Mutating an antibody Fv against an EthD domain-containing protein

The target was an EthD domain-containing protein from Actinomycetota: MPKGVMVIQTSPSDPSREDEFNEWYSNTHLPEVCEVPGIVAARRYRVLDDTDPARHSYLAIYELEADDLTATLKELRARTASGQIGLSDTLRLDPPPSIAIYELLE

The starting Fv, numbered sequentially along each chain, was: VH: QVQLKESGPGLVAPSQSLSITCTVSGFEIYSSAWHWVRQPPGKGLEWLGVILGDTNTYYNSALMSRVSISKDNSKSQVFLKMKSLQTDDTAMYYCARGVLFLNGDPGAIDYWGQGTSVTVSS VL: QAVVTQESALTTSPGETVTLTCRSSTGAETKKQNVNWVQEKPDHLFTGLIGGHFDRVPGVPARFSGSLIGDKAALTITGAQTEDEAIYFCALYLDNELVFGGGTKLTVL

Computed backbone of the complex, before any changes:
Amino acid sequence: MPKGVMVIQTSPSDPSREDEFNEWYSNTHLPEVCEVPGIVAARRYRVLDDTDPARHSYLAIYELEADDLTATLKELRARTASGQIGLSDTLRLDPPPSIAIYELLE
Amino acid sequence: QVQLKESGPGLVAPSQSLSITCTVSGFEIYSSAWHWVRQPPGKGLEWLGVILGDTNTYYNSALMSRVSISKDNSKSQVFLKMKSLQTDDTAMYYCARGVLFLNGDPGAIDYWGQGTSVTVSS
Amino acid sequence: QAVVTQESALTTSPGETVTLTCRSSTGAETKKQNVNWVQEKPDHLFTGLIGGHFDRVPGVPARFSGSLIGDKAALTITGAQTEDEAIYFCALYLDNELVFGGGTKLTVL
Repeated sequence: MPKGVMVIQTSPSDPSREDEFNEWYSNTHLPEVCEVPGIVAARRYRVLDDTDPARHSYLAIYELEADDLTATLKELRARTASGQIGLSDTLRLDPPPSIAIYELLE
Repeated sequence: QVQLKESGPGLVAPSQSLSITCTVSGFEIYSSAWHWVRQPPGKGLEWLGVILGDTNTYYNSALMSRVSISKDNSKSQVFLKMKSLQTDDTAMYYCARGVLFLNGDPGAIDYWGQGTSVTVSS
Repeated sequence: QAVVTQESALTTSPGETVTLTCRSSTGAETKKQNVNWVQEKPDHLFTGLIGGHFDRVPGVPARFSGSLIGDKAALTITGAQTEDEAIYFCALYLDNELVFGGGTKLTVL
């Protein structure tokens, strides 16, 4: 079964709303993304070395397991398009979050 | 059901300004891109610009000195303003929703309003 | 300014497969796989069909699909139906601007 990770880096839109951002992300956003078939787990991380002001403050790593990872990503895009998976105005969109997707070797 | 409805003045005199409001129902507007597009009589579509996030705007470079796009997330409204209208600005004006993916990549321009007719005539 | 070119008109028959094409003046932008297809039906009824990664908008029939053919974007209607008679616009992103093609009038006889 193909396996991979989706690596997402984000920042709050306003430092004063950081707690609201983390509450939304951990308790609403992560569960909604993990409901997509083939997205089986997620963990969140905070930046440890804050010496680069261009670096995003937070990281989410989603574990992917599906017979067809392309179908998993297509479903994620569909739920985003429909608003089933929405975004909080506590999420900074300028610059946008970064997304990288990797397939497991082996 | 998601609905977009444009509301504008109908008739505008030359050299005057145009303001159109797009009211969105059934969908919050923060996480999408909001386009303005016009169609002159018997012609194709002309993109005017887009707003995404709070203040990120991009405009048709041929029109950018005359076009301003803004929005009010709390009222679910997107605004188009154009100044110095001439008769060739006569068109149907549409707002449309563009899917915006988390990484900033654009998706489909899927929901369109019914449009509002603007005639520029002395 | 870059120009986006489409066929001005095409004619097909119910049940046939028809392909509409879309190309920028340089051809480079279609390689980004971010081509929008929009349908216009009478009384200025616009609906999105295809966008981003050739994703079909929910509710759009499966007979509509997007692809790349060389330096052109393509919208294929597999088994055209009489209700598919419409004007089809493509749009491409060129330097942070969205540029529409002139539209293709599809007639289904």

Every structure and binding outcome here came from computer prediction, and none was measured in the lab.

The first round made VH p.Arg97Leu in CDR-H3, and predicted engagement with the target faded sharply. VH Arg97 had hydrogen-bonded to the backbone of the target's Ala81, in a helix. Leucine's side chain cannot make that bond, which may be why the variant had no reliable placement. The starting Fv remained the template.

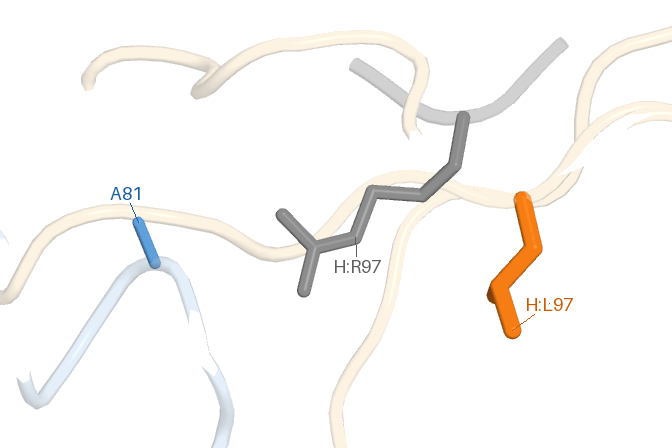
VH p.Arg97Leu beside target Ala81, with the old side chain gray, the new one orange and target residues blue. Only one of the repeated predictions is pictured each time, with dashes for its possible hydrogen bonds; the text goes by what most predictions agree on, which may be fewer bonds.

Round 2 made VL p.Asp55Trp in CDR-L2, and my read was a large loss in predicted affinity. VL Asp55 had formed a salt bridge with the target's Arg77. Tryptophan removed the charge and added bulk, and either could explain why no convincing complex emerged.

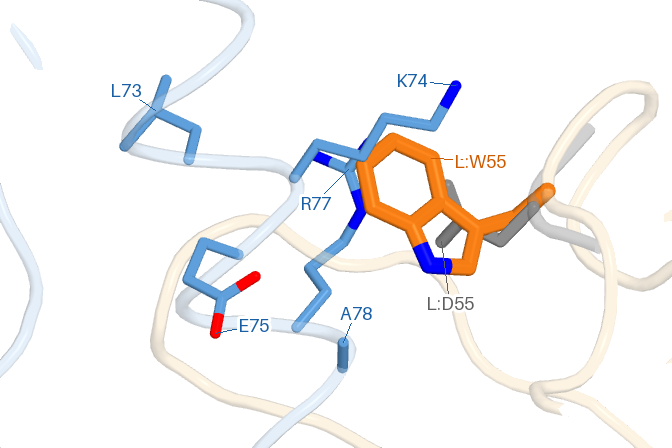
VL p.Asp55Trp laid onto the earlier pose, near target Lys74, Arg77 and Ala78.

Round 3 combined VH p.Phe27Ile, p.Arg97Leu and p.Phe101Val. Judged against the template, modelled binding was much diminished, and the binding position was uncertain. VH Phe27 had rested on the target's Gly83, and VH Phe101 on its Arg77. Since p.Arg97Leu had been very costly alone, this said little about either aromatic ring.

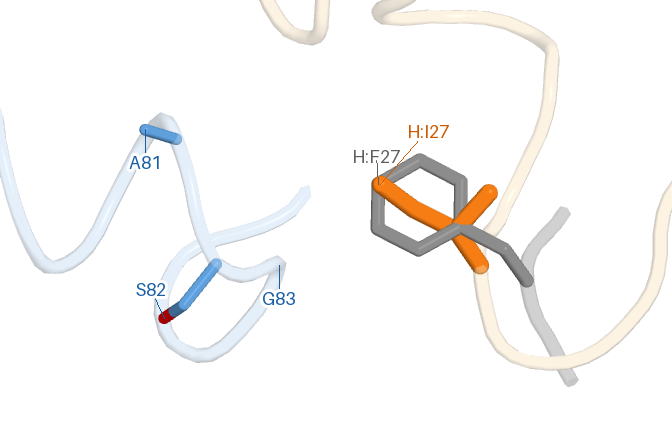
VH p.Phe27Ile laid onto the earlier pose, near target Ala81, Ser82 and Gly83.

Round 4 brought VH p.Tyr30His, p.Asn56Gln and p.Gly104Ser, with a strongly unfavorable effect on predicted binding. VH Tyr30, in CDR-H1, had covered the target's loop residues Ser88, Asp89 and Leu93 and hydrogen-bonded to its Leu91 backbone. VH Asn56 had met target Asp94, and VH Gly104 had grazed target Pro96. A smaller, more polar ring might have covered the loop poorly, but with three mutations and no dependable structure, the cause stayed open.

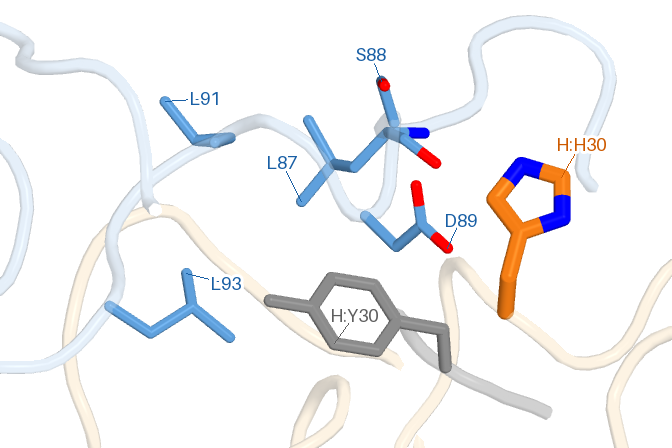
VH p.Tyr30His near target Leu87, Ser88, Asp89, Leu91 and Leu93.

Round 5 paired VH p.Asn103Asp with VL p.His53Met, and the predicted effect was about nil. Aspartate, nearly the same shape as asparagine, kept the contact with the target's Ile99. Methionine only brushed the target's Arg77, where histidine had packed against it. The template stayed as it was.

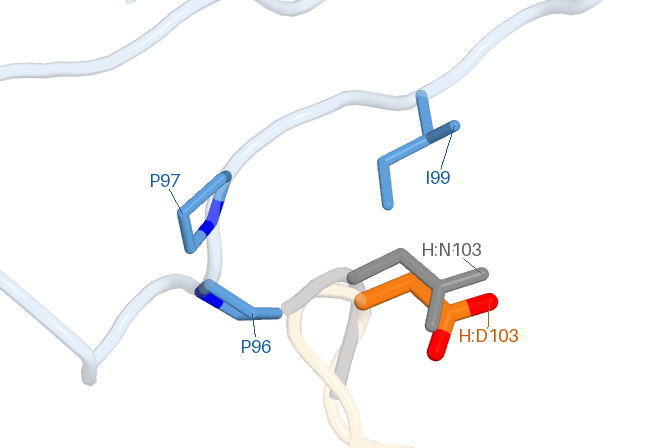
VH p.Asn103Asp near target Pro96, Pro97 and Ile99.

In round 6, VH p.Tyr30Asn with p.Arg97Leu greatly weakened predicted binding. The pair removed the ring over the target's loop and the arginine bonded to its Ala81, and no trustworthy arrangement was found. Again, p.Arg97Leu could have been enough to explain it.

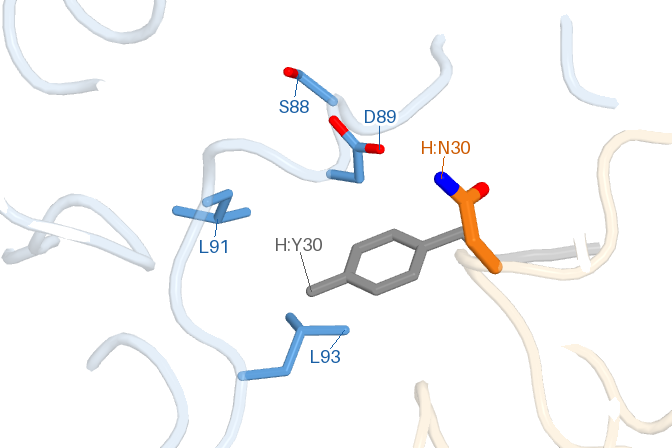
VH p.Tyr30Asn laid onto the earlier pose, near target Ser88, Asp89, Leu91 and Leu93.

Round 7 made VH p.Asn56Ile, p.Leu102Ile and p.Asn103Asp, and engagement likely intensified. In CDR-H2, VH Ile56 kept the contact with target Asp94 and added Leu93. VH Leu102 had touched the target's Leu87 and Ile99, whereas isoleucine sat among its Ile8, Leu87, Leu91 and Pro97. VH Asp103 stayed on target Ile99, and VH Ser31 gained a hydrogen bond to the target's Leu87 backbone. Better burial of nonpolar surface was a plausible reason, though no single mutation could take the credit. All three entered the template.

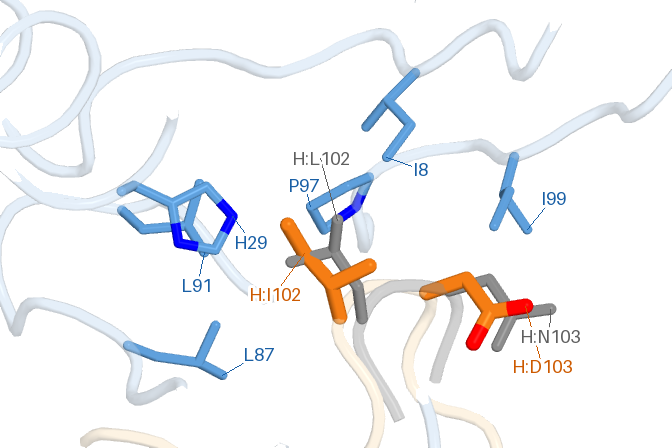
VH p.Leu102Ile and p.Asn103Asp among target Ile8, His29, Leu87, Leu91, Pro97 and Ile99.

Round 8 paired VH p.Thr55Ser with VL p.Asp95Asn in CDR-L3, which I read as a steep drop in predicted affinity. Neither position touched the target steadily, before or after, so the effect seemed indirect. VH Asp54 gained packing and a backbone hydrogen bond at target Leu93, but VH Ile56 lost that residue. VH Tyr30 also lost target Asp89, and the VH Ser31 hydrogen bond disappeared.

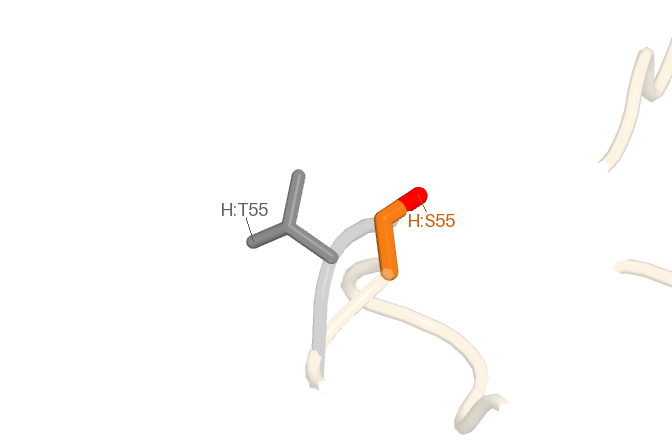
VH p.Thr55Ser, with the old binder laid onto the new pose and no target residue close enough to draw.

Round 9 tried VH p.Ile29Met with VL p.His53Met, and modelled binding improved on the template. VL His53 had no steady target contact in that template, while methionine packed against the target's Arg77, perhaps because its flexible chain could lie along the arginine's. VH position 29 made no lasting contact either way. Since p.His53Met had also been in the neutral round 5, its benefit may have depended on context, or p.Ile29Met may have helped indirectly. Both were carried forward.

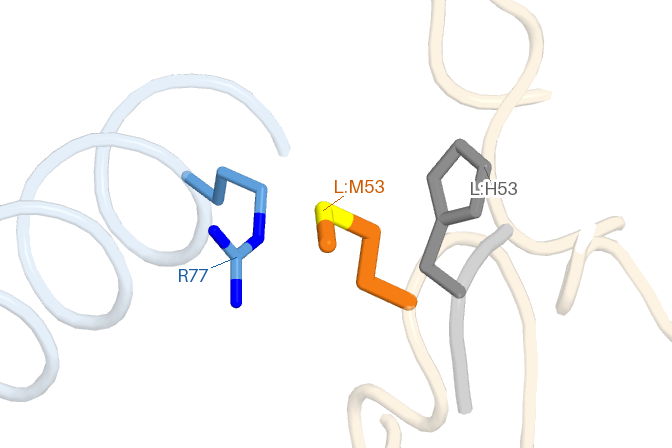
VL p.His53Met beside target Arg77.

Round 10 made VH p.Arg97Glu and p.Phe101Thr, a heavily unfavorable pair for predicted binding. Glutamate reversed the charge and could not donate arginine's hydrogen bond to target Ala81. Threonine removed the ring that had lain against the target's Arg77 and Thr80. With both helix contacts altered, the Fv could not be placed with confidence.

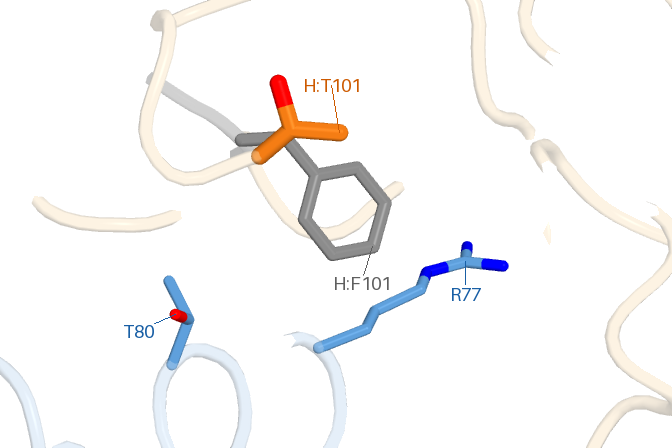
VH p.Phe101Thr near target Arg77 and Thr80.

Round 11 tested VH p.Asp103Thr alone, and its predicted effect was unfavorable. Threonine still touched the target's Ile99, but neighboring VH Ile102 lost target Ile8. The branched side chain may have nudged the loop, suggesting that this position mattered partly through its neighbor.

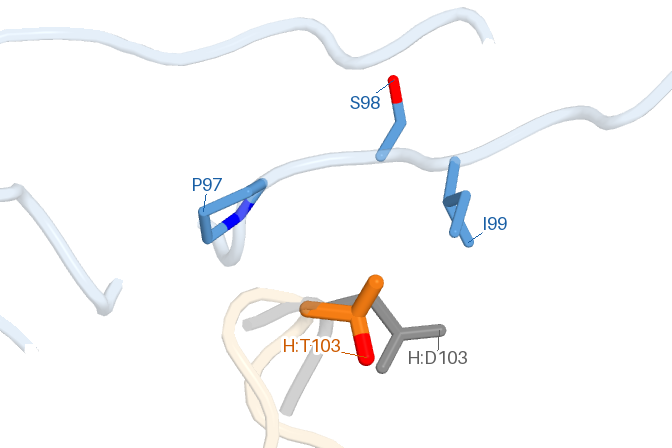
VH p.Asp103Thr near target Pro97, Ser98 and Ile99.

In round 12, VH p.Phe101Ser and p.Ile102Lys with VL p.Asp55Ile severely weakened predicted binding. Together they removed the ring on the target's helix, put a charge where isoleucine had met nonpolar residues, and gave up the salt bridge to target Arg77. Any of these might have accounted for the lack of a credible complex.

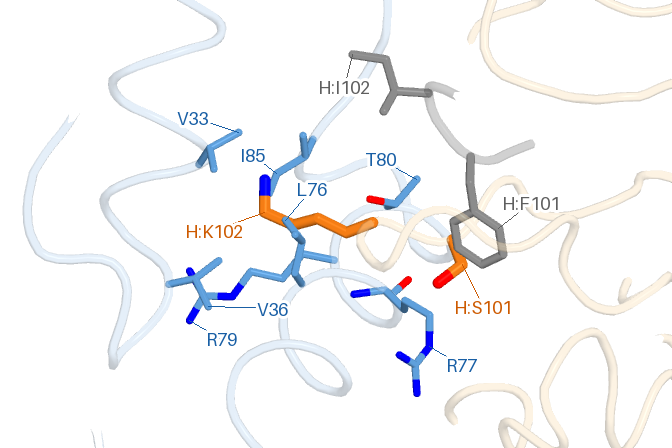
VH p.Ile102Lys and p.Phe101Ser laid onto the earlier pose, near target Val33, Val36, Leu76, Arg77, Thr80 and Ile85.

Round 13 made VH p.Ser31Val, and predicted engagement fell steeply. Serine had hydrogen-bonded to the backbone of the target's Leu87. Valine packed against Leu87 and Ser88 instead, while VH Tyr30 lost its contact with that same Ser88. Extra nonpolar contact apparently could not replace a small, well-placed hydroxyl.

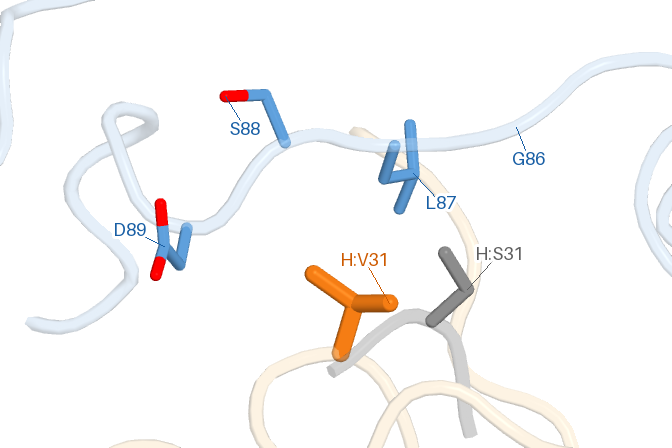
VH p.Ser31Val beside target Gly86, Leu87, Ser88 and Asp89.

Round 14 combined VH p.Phe27Glu and p.Asp103Tyr, and my read was a major loss of predicted affinity. Glutamate gave up phenylalanine's faint contact with the target's Ala81 and Ser82. Tyrosine left target Ile99 to pack against Ile8 and His29, hydrogen-bonding to Tyr25 and His29. However, the Fv shifted, losing the VH Ser31 hydrogen bond and the VL Asp55 salt bridge. The new bonds seemed to come at the expense of more valuable ones.

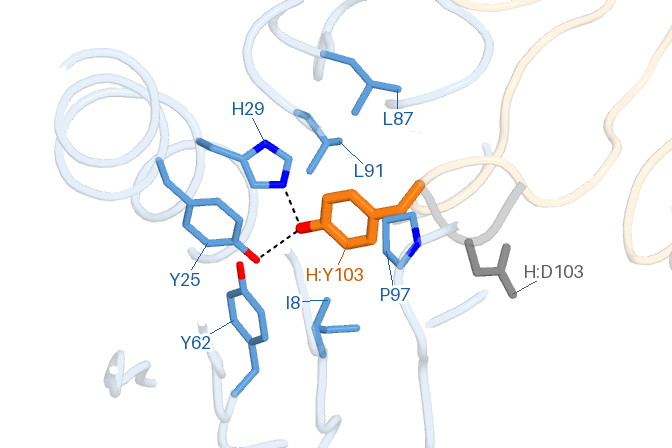
VH p.Asp103Tyr among target Ile8, Tyr25, His29, Tyr62, Leu87, Leu91 and Pro97.

Round 15 made VH p.Leu100Phe and p.Ile102Val, and modelled binding fell far below the template's. VH Leu100 had skimmed the target's Thr80, Leu87 and Leu93, and phenylalanine settled on Leu93. Valine kept target Leu87 but lost Ile8, Leu91 and Pro97. VL Asp55 also lost its packing against target Arg77. Valine was probably too short for the nonpolar patch, although the new ring may have contributed.

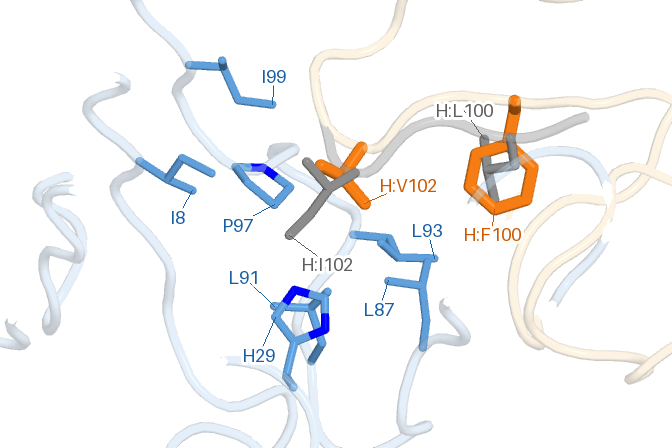
VH p.Ile102Val and p.Leu100Phe near target Ile8, Leu87, Leu91, Leu93, Pro97 and Ile99.

Round 16 tested VH p.Tyr30Phe, with a favorable effect on predicted binding. Dropping the hydroxyl cost the hydrogen bond to the target's Leu91 backbone, yet the ring still covered its Leu87, Ser88, Asp89 and Leu93. The ring therefore seemed to be what mattered, and the bond may not have repaid the cost of taking the hydroxyl out of water. VH Phe30 joined the template.

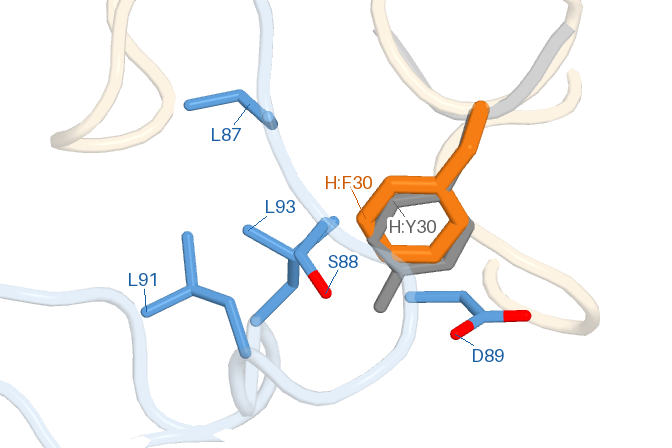
VH p.Tyr30Phe against target Leu87, Ser88, Asp89, Leu91 and Leu93.

Round 17 combined VH p.Leu52Ile and p.Phe101Thr with VL p.Tyr93Arg, and the prediction came out unfavorable. VH Ile52 gained only a glancing contact with target Leu93, and VL position 93 had no steady contact before or after. VH Thr101 merely grazed the target's Thr80 and Leu87, where phenylalanine had packed against Arg77 and Thr80. VH Ile102 picked up target Thr80 but lost Leu87, Leu91 and Pro97, so removing the ring may have unseated its neighbor.

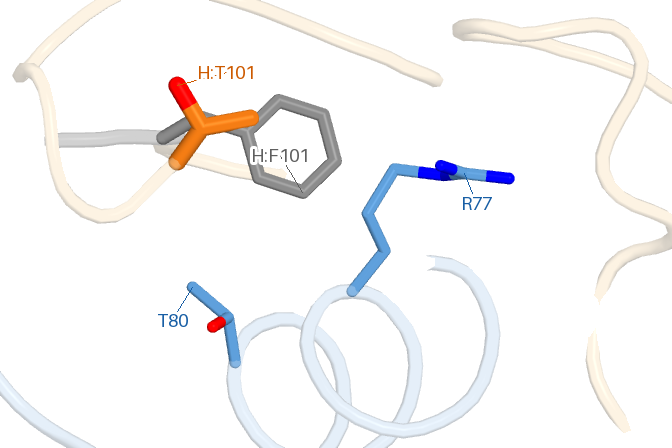
VH p.Phe101Thr beside target Arg77 and Thr80.

The best design was thus the round 16 template, carrying VH p.Ile29Met, p.Tyr30Phe, p.Asn56Ile, p.Leu102Ile and p.Asn103Asp, plus VL p.His53Met. It was predicted to bind far better than the starting Fv, with a confidently modelled interface.

Its sequence was: VH: QVQLKESGPGLVAPSQSLSITCTVSGFEMFSSAWHWVRQPPGKGLEWLGVILGDTITYYNSALMSRVSISKDNSKSQVFLKMKSLQTDDTAMYYCARGVLFIDGDPGAIDYWGQGTSVTVSS VL: QAVVTQESALTTSPGETVTLTCRSSTGAETKKQNVNWVQEKPDHLFTGLIGGMFDRVPGVPARFSGSLIGDKAALTITGAQTEDEAIYFCALYLDNELVFGGGTKLTVL

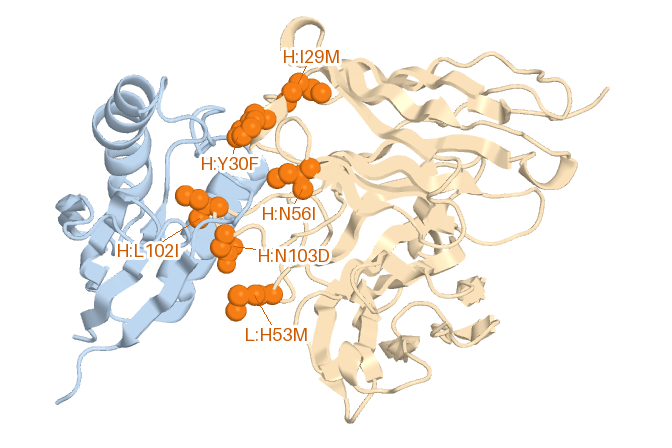
The final complex, with the target pale blue, the binder pale orange and side chains that differ from the start as orange spheres.

Along the target's helix, the predictions favored VH Arg97 bonding to the Ala81 backbone and the acidic VL Asp55 pairing with Arg77, backed by nonpolar packing from VH Val99, VH Phe101 and VL Met53. On the target's loop, they favored a plain aromatic ring at VH 30 and a small hydroxyl at VH 31, with isoleucine at VH 56 against Leu93 and Asp94. The best design seated VH Ile102 among the target's Ile8, His29, Leu87, Leu91 and Pro97, with a compact aspartate at VH 103 on Ile99.

The clearest things to avoid, from single mutations, were leucine at VH 97, tryptophan at VL 55, valine at VH 31 and threonine at VH 103. Combined mutations also argued, less firmly, against shrinking VH 101, shortening or charging VH 102, and adding bulk at VH 103. Overall, the predictions favored closer nonpolar packing that left the polar contacts to the target's Arg77, Ala81 and Leu87 intact.